The target is lysozyme from Pseudomonadota: MYQMLSERGFSLIKQFEGLRLSSYRDSAGVWTIGYGHTADARAGQTISELTALTLLQADVMECEERLRAIVEVPLTQGQFDALVSFLFNVGPGKPGVKSGLQYLKSGSPSTLLALLNAGRYQEAAAQFPLWVYAGSQRLPGLVRRRTEEQRLFLSVTQHVA

The starting minibinder: SDDESNAGLSPEEREARARAKERRQAARVIGAYATFEMLIAELQAKLAADDENPGLLTPEQHRSTEDELASMQRANRLFARLYPELIAWYKSQ

Here is the predicted structure of the unmutated complex.
Amino acid sequence: MYQMLSERGFSLIKQFEGLRLSSYRDSAGVWTIGYGHTADARAGQTISELTALTLLQADVMECEERLRAIVEVPLTQGQFDALVSFLFNVGPGKPGVKSGLQYLKSGSPSTLLALLNAGRYQEAAAQFPLWVYAGSQRLPGLVRRRTEEQRLFLSVTQHVA
Amino acid sequence: SDDESNAGLSPEEREARARAKERRQAARVIGAYATFEMLIAELQAKLAADDENPGLLTPEQHRSTEDELASMQRANRLFARLYPELIAWYKSQ
């Protein structure tokens, strides 16, 4: 059985993505609907709340699968949840186009991923606050999200929310 | 607290906690899959009803319903690919 996002992890993503039942453009101009769903969103679209939750489950499953493929070290539940939330928001990246968790624009892994796979968990955690820009613009919402993701990543197994 | 450390637990207690976590995760997967199936059936029925009685949906509502159905079908296929053994077990019940 694959490691899966916890209920706390789902709550975190819902909190930061918010729920929109009619499509809209996000701050980067990307059509978005539901809980941050972009894959096939388009202008003039509406969905039910149940559909928004179902799309969230599917998008989370894709993030979980990618983490399984690219993370080479053990993760606590808190670390896994934080990385799913981060990957969900930031994306995997695409060489030559945009930086994300798996790829920087250069094609190299993100520093976060490289440190994580080297077993340097505390240094990997220090990377979260750096991911707060949309283009050249530092977004307070991303600062808050990265802070909460970092806190979750650093939480110990005996810590209870 | 469900995040209590494994420190001090016997091997048997650690195994029981692992099995309980596994069951909870399986229940979440099955619940989501069942929801995918229910939504697909509901959306298909909505489109079929509109086909038999034109005007139940506006053209925009019909297109949005088709888009929603396509999204659920894509999610369903991804789900079956990621959890093939669990889904096969669920369907055999």

Every structure and outcome here is a computed prediction, and no affinity has been measured.

Is the S1D/A32M mutant a stronger binder? The binder's S1 sits in a loop with no lasting target contact, and its A32, on helix 2, grazes target Q57.

Prediction: No, it binds about as well. M32 now rests against Q57, but the added packing brings no evident benefit, and neither mutation is kept.

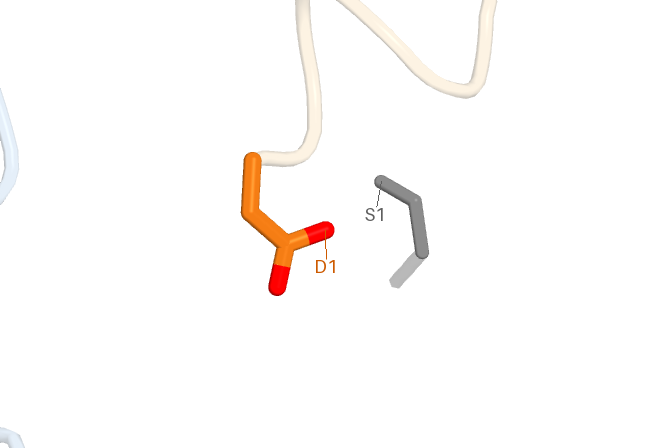
S1D, with the old side chain in gray and the new in orange; target residues, blue in close-ups, are too distant to appear here. The close-ups each come from a single predicted structure, whose polar contacts are dashed; the text counts only contacts that most of the models share.

Does Y83F help, hurt or make no difference? The binder's loop residue Y83 lightly brushes target Y2, M4 and M61.

Prediction: Neutral, so the starting design stays. The mutant cannot be placed reliably on the target, which leaves the role of the tyrosine hydroxyl unclear.

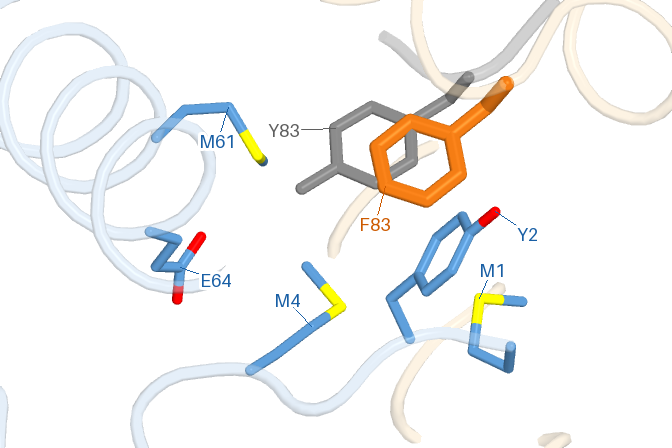
Y83F near target Y2, M4 and M61.

Does M72V reduce affinity? M72, on binder helix 3, lies against target T54 and L55.

Prediction: No, affinity seems to increase greatly, and this becomes the best design so far. V72 keeps the T54 contact, while binder Q25 gains packing with target M1 and a hydrogen bond to the Y2 backbone. A shorter side chain may let the helices settle closer to the target.

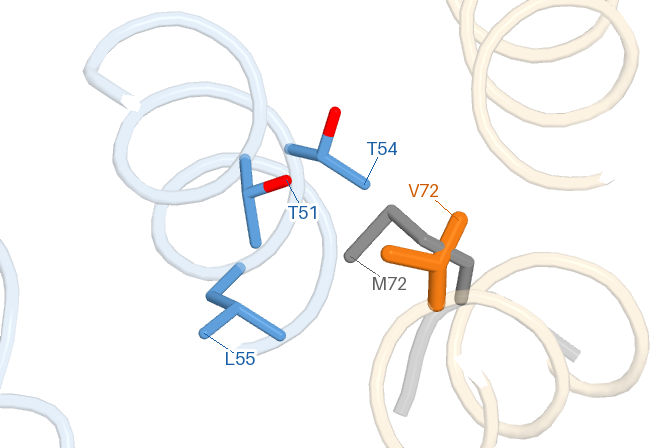
M72V beside target T51, T54 and L55.

Could D3G/E60F boost binding? D3, on binder helix 1, has no stable partner on the target, and E60, on helix 3, just reaches target G44.

Prediction: No, it likely reduces binding, although F60 leans on G44. Glycine may loosen helix 1, or the aromatic ring may be too exposed; the two effects cannot be separated.

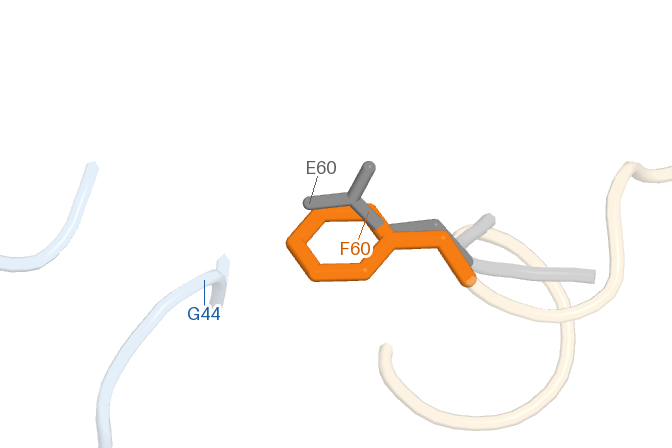
E60F beside target G44.

Should A75L/L78G be avoided? On binder helix 3, A75 skims target T54 and A58, while L78 sits against target A58 and E62.

Prediction: Yes, binding drops sharply, and no dependable pose emerges. Leucine could crowd a tight spot, while glycine removes a packing side chain and tends to destabilize helices.

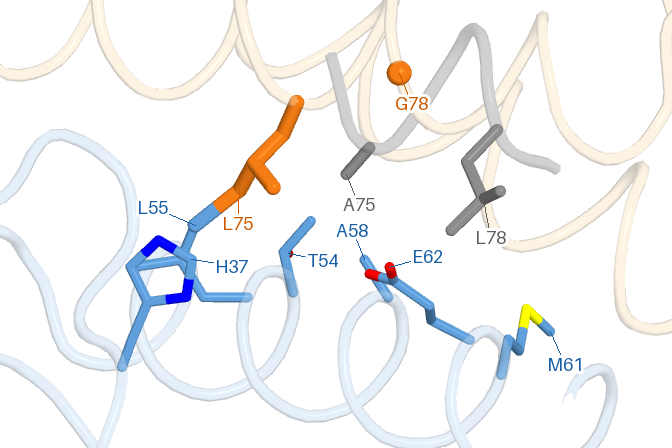
A75L/L78G with target T54, A58, E62 and their neighbours.

Does E68T/L82Q make a stronger binder? Binder E68 lies against target I47 and T51, hydrogen bonding to T51 and the S48 backbone. Binder L82 contacts target M61 and E65.

Prediction: No, it is weaker. Q82 keeps both contacts and adds a hydrogen bond to target R68, but T68 retains only packing with T51. Threonine is probably too short to replace glutamate's bonds, though either mutation could contribute.

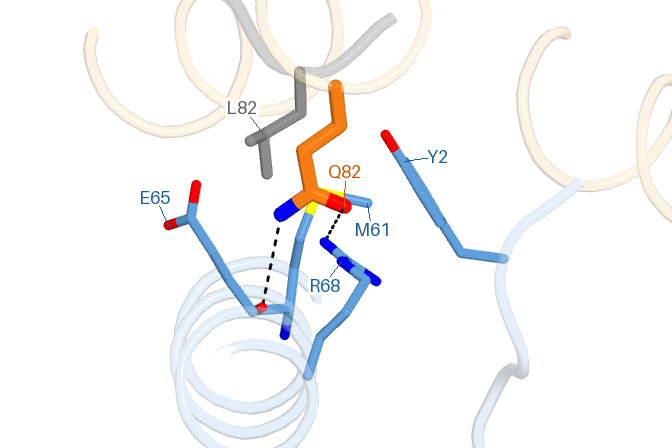
L82Q among target Y2, M61, E65 and R68.

How does R81H rate: helpful, harmful or neutral? R81, on binder helix 3, forms a salt bridge with target E65.

Prediction: It hurts badly. H81 makes no lasting contact, and the binder shifts on the target. Shorter and mostly uncharged, histidine likely cannot supply a charge pair that steadies the pose.

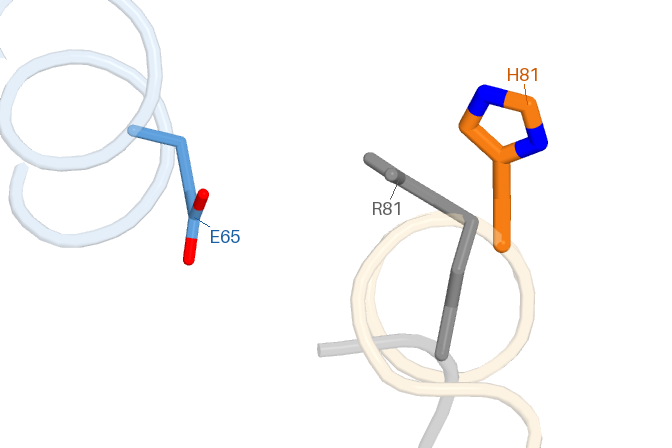
R81H beside target E65.

Does L39V/R81G lower affinity? L39, on binder helix 2, touches target L50, while binder R81 pairs with target E65.

Prediction: Yes, affinity seems to fall steeply. V39 still meets L50, but G81 offers E65 nothing. Together with R81H, this points to the missing salt bridge, without clearing valine of a share.

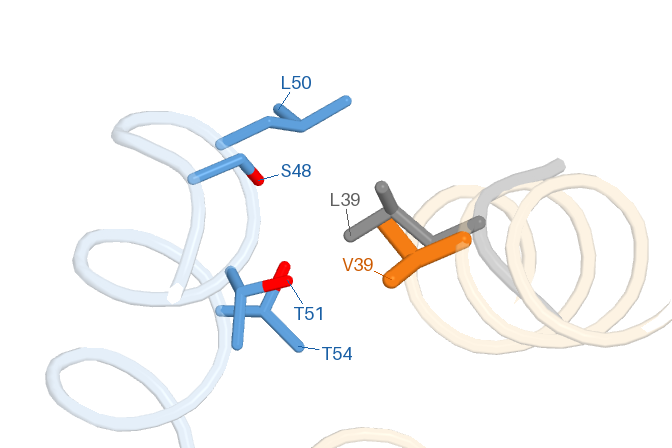
L39V near target S48, L50, T51 and T54.

Could F79Y strengthen binding? F79, on binder helix 3, rests on target Q57 and M61.

Prediction: No, binding likely stays level. Y79 packs against M61 alone, and its hydroxyl appears tolerated but unproductive. The best design so far still carries only M72V.

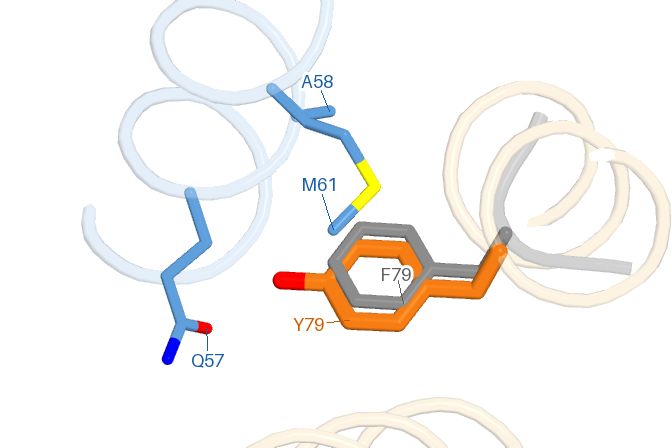
F79Y with target Q57, A58 and M61.

Should S1D alone be avoided? The binder's first residue holds no regular contact with the target.

Prediction: Not necessarily; it is neutral and is not kept. D1 only grazes target H159, as might be expected of a mobile chain end.

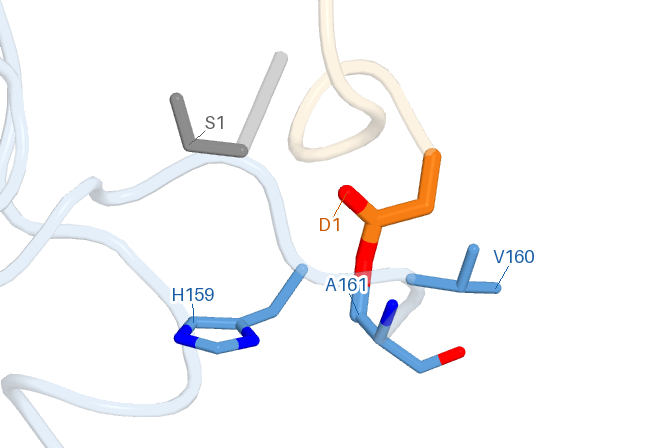
S1D near target H159, V160 and A161.

Is S5H/L78I a stronger binder? S5, on binder helix 1, has no steady partner, whereas binder L78 meets target A58 and E62.

Prediction: Yes, stronger, and both mutations join M72V in the best design so far. H5 stays off the interface, I78 packs against E62, and binder R28 picks up target M4. Its location makes isoleucine the likelier cause, perhaps through a better fit, but neither mutation is tested alone.

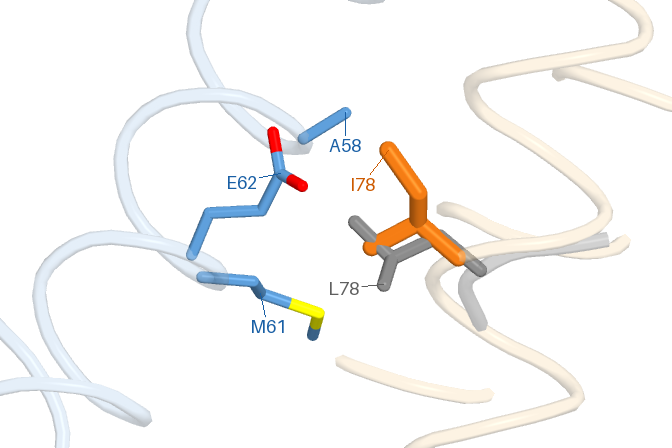
L78I beside target A58, M61 and E62.

Is Y83V helpful, harmful or neutral? By now, binder Y83 nestles against target M1, Y2 and M61.

Prediction: Very harmful. V83 barely reaches M61. Since phenylalanine is tolerated in the starting design, the large ring probably matters more than its hydroxyl.

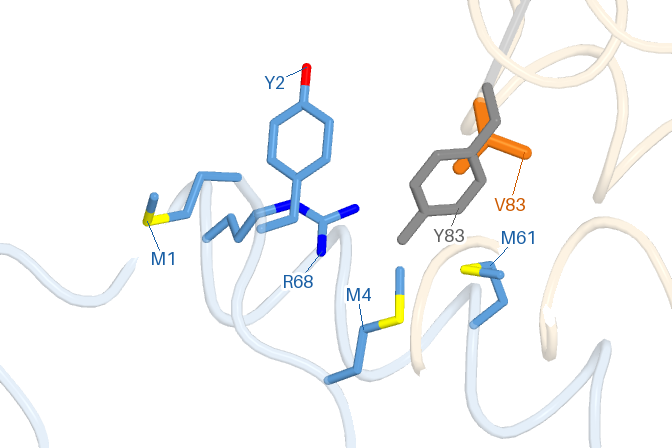
Y83V with target M1, Y2, M61 and their neighbours.

Does L39I reduce affinity? Binder L39 still sits against target L50.

Prediction: No, affinity seems steady, and leucine stays. I39 makes the same contact, suggesting that either similarly sized hydrophobic side chain will serve.

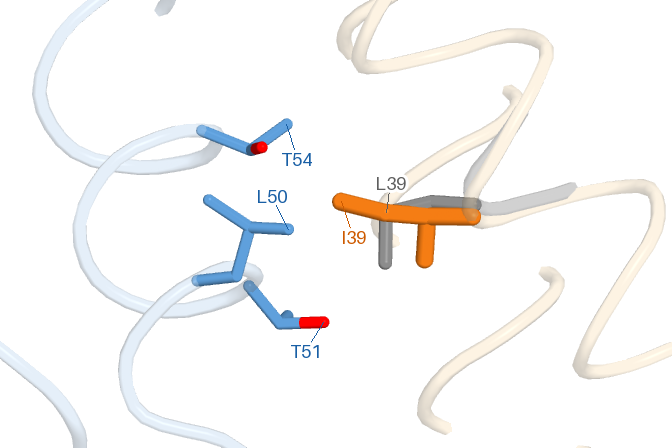
L39I beside target L50, T51 and T54.

Could L39M/R74M boost binding? Binder L39 contacts target L50, and R74, on helix 3, brushes target A39 and D40.

Prediction: No, it likely reduces binding a great deal. M39 keeps L50 and M74 lies against D40, but the pose shifts and binder R28 loses its hydrogen bond to the target L5 backbone. Removing a positive charge near acidic target residues may be responsible, though L39M could also contribute.

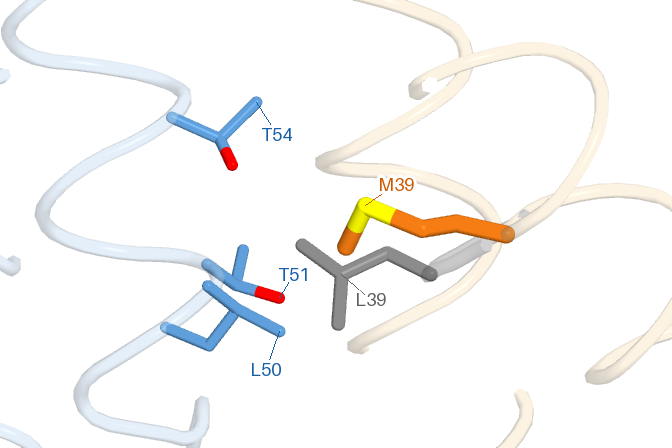
L39M near target L50, T51 and T54.

Should Q25I be avoided? Q25, on binder helix 2, spans target M1 and M4.

Prediction: Yes, binding drops heavily. I25 holds only M4, and binder Y83 loses its packing with target Y2. Branched isoleucine may fit the target's N-terminus less well than the longer, more flexible glutamine.

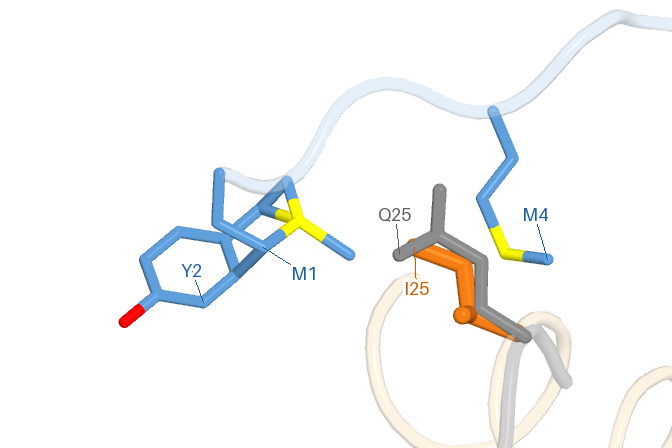
Q25I beside target M1, Y2 and M4.

Does K21Q/L86M bind more strongly? K21, on binder helix 2, skims target Q77, and L86, on helix 4, skims target M1.

Prediction: No, it is a weaker binder. Q21 grazes target Y2 and M4, M86 has no stable contact, and binder R28 and Y83 lose target M4 and M1, respectively. These peripheral mutations may act by disturbing their neighbours.

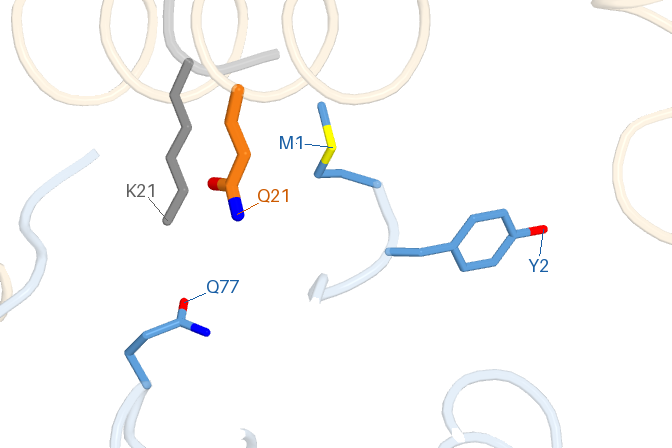
K21Q with target M1, Y2 and Q77.

Does T35V/V72Y help, hurt or change nothing? T35, on binder helix 2, touches target L50, and binder V72 now rests on target T51.

Prediction: It hurts severely, and the mutant has no trustworthy pose. Crowding by tyrosine would fit valine's advantage over methionine, but T35V cannot be ruled out.

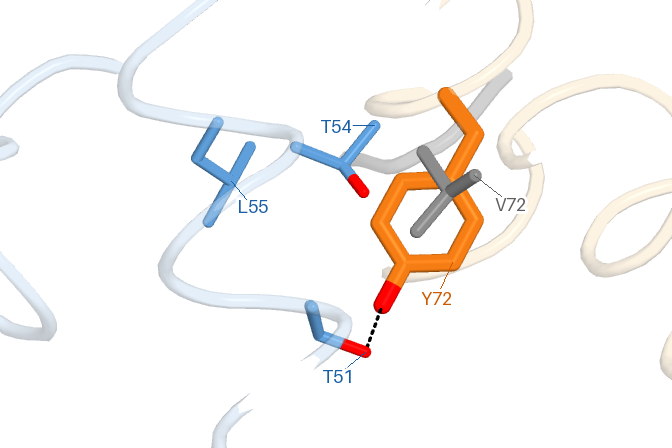
V72Y near target T51, T54 and L55.

Does R28F/F36S reduce affinity? On binder helix 2, R28 contacts target M4 and hydrogen bonds to the L5 backbone, while F36 lies on target T54.

Prediction: No, affinity seems to increase, and both mutations are kept. F28 settles among target M4, F10, Q57 and M61, while S36 scarcely reaches T54. The ring plausibly suits this largely hydrophobic patch well enough to offset the lost hydrogen bond, though shrinking residue 36 may also help.

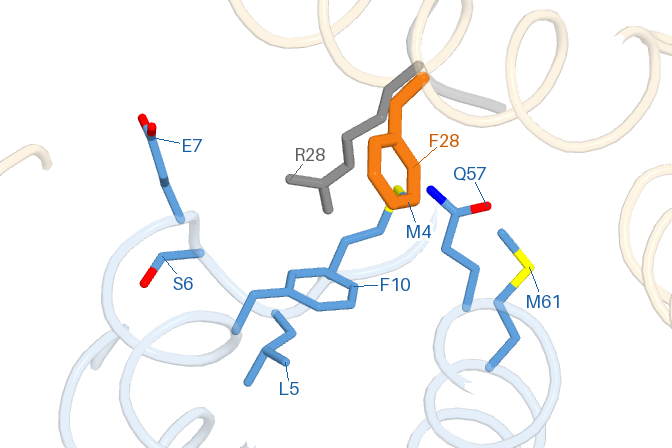
R28F among target M4, L5, F10, Q57 and M61.

The best design overall carries S5H/R28F/F36S/M72V/L78I and is predicted to bind far better than the start, with a confidently modelled interface: SDDEHNAGLSPEEREARARAKERRQAAFVIGAYATSEMLIAELQAKLAADDENPGLLTPEQHRSTEDELASVQRANRIFARLYPELIAWYKSQ

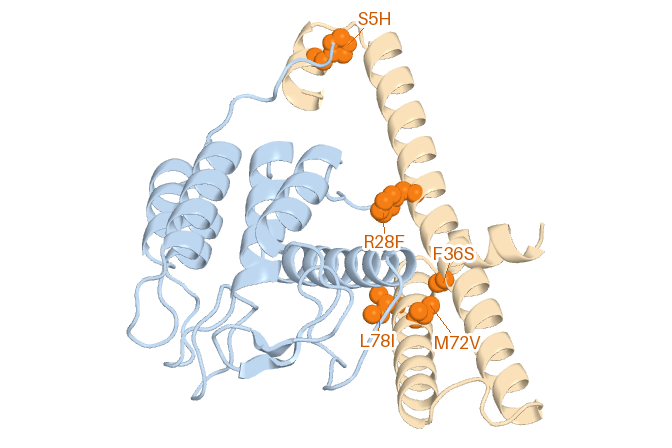
The final complex, with the target in pale blue, the binder in pale orange and the mutated side chains as orange spheres.

What, then, does this target want from a binder? Around its N-terminus and M61, the predictions favor broad packing from the binder: an aromatic ring at 83, glutamine rather than isoleucine at 25, and phenylalanine at 28, tested only alongside serine at 36. Along the target helix running from L50 to E65, they favor a compact valine at 72, leucine or isoleucine at 39, an aromatic residue at 79, and probably isoleucine at 78 and leucine at 82.

Polar contacts complete the modelled interface. Binder R81, the best supported, pairs with target E62 and E65, and binder R74 also pairs with E62. Binder D67 bridges to target R42, while binder S64, E68 and S71 hydrogen bond to target T46, T51 and D40, respectively. The predictions argue against removing the charge at 81 or the ring at 83. Less firmly, since these mutations come in pairs, they also argue against bulky replacements at 72 or 75, glycine at 78, a short side chain at 68 and an uncharged one at 74.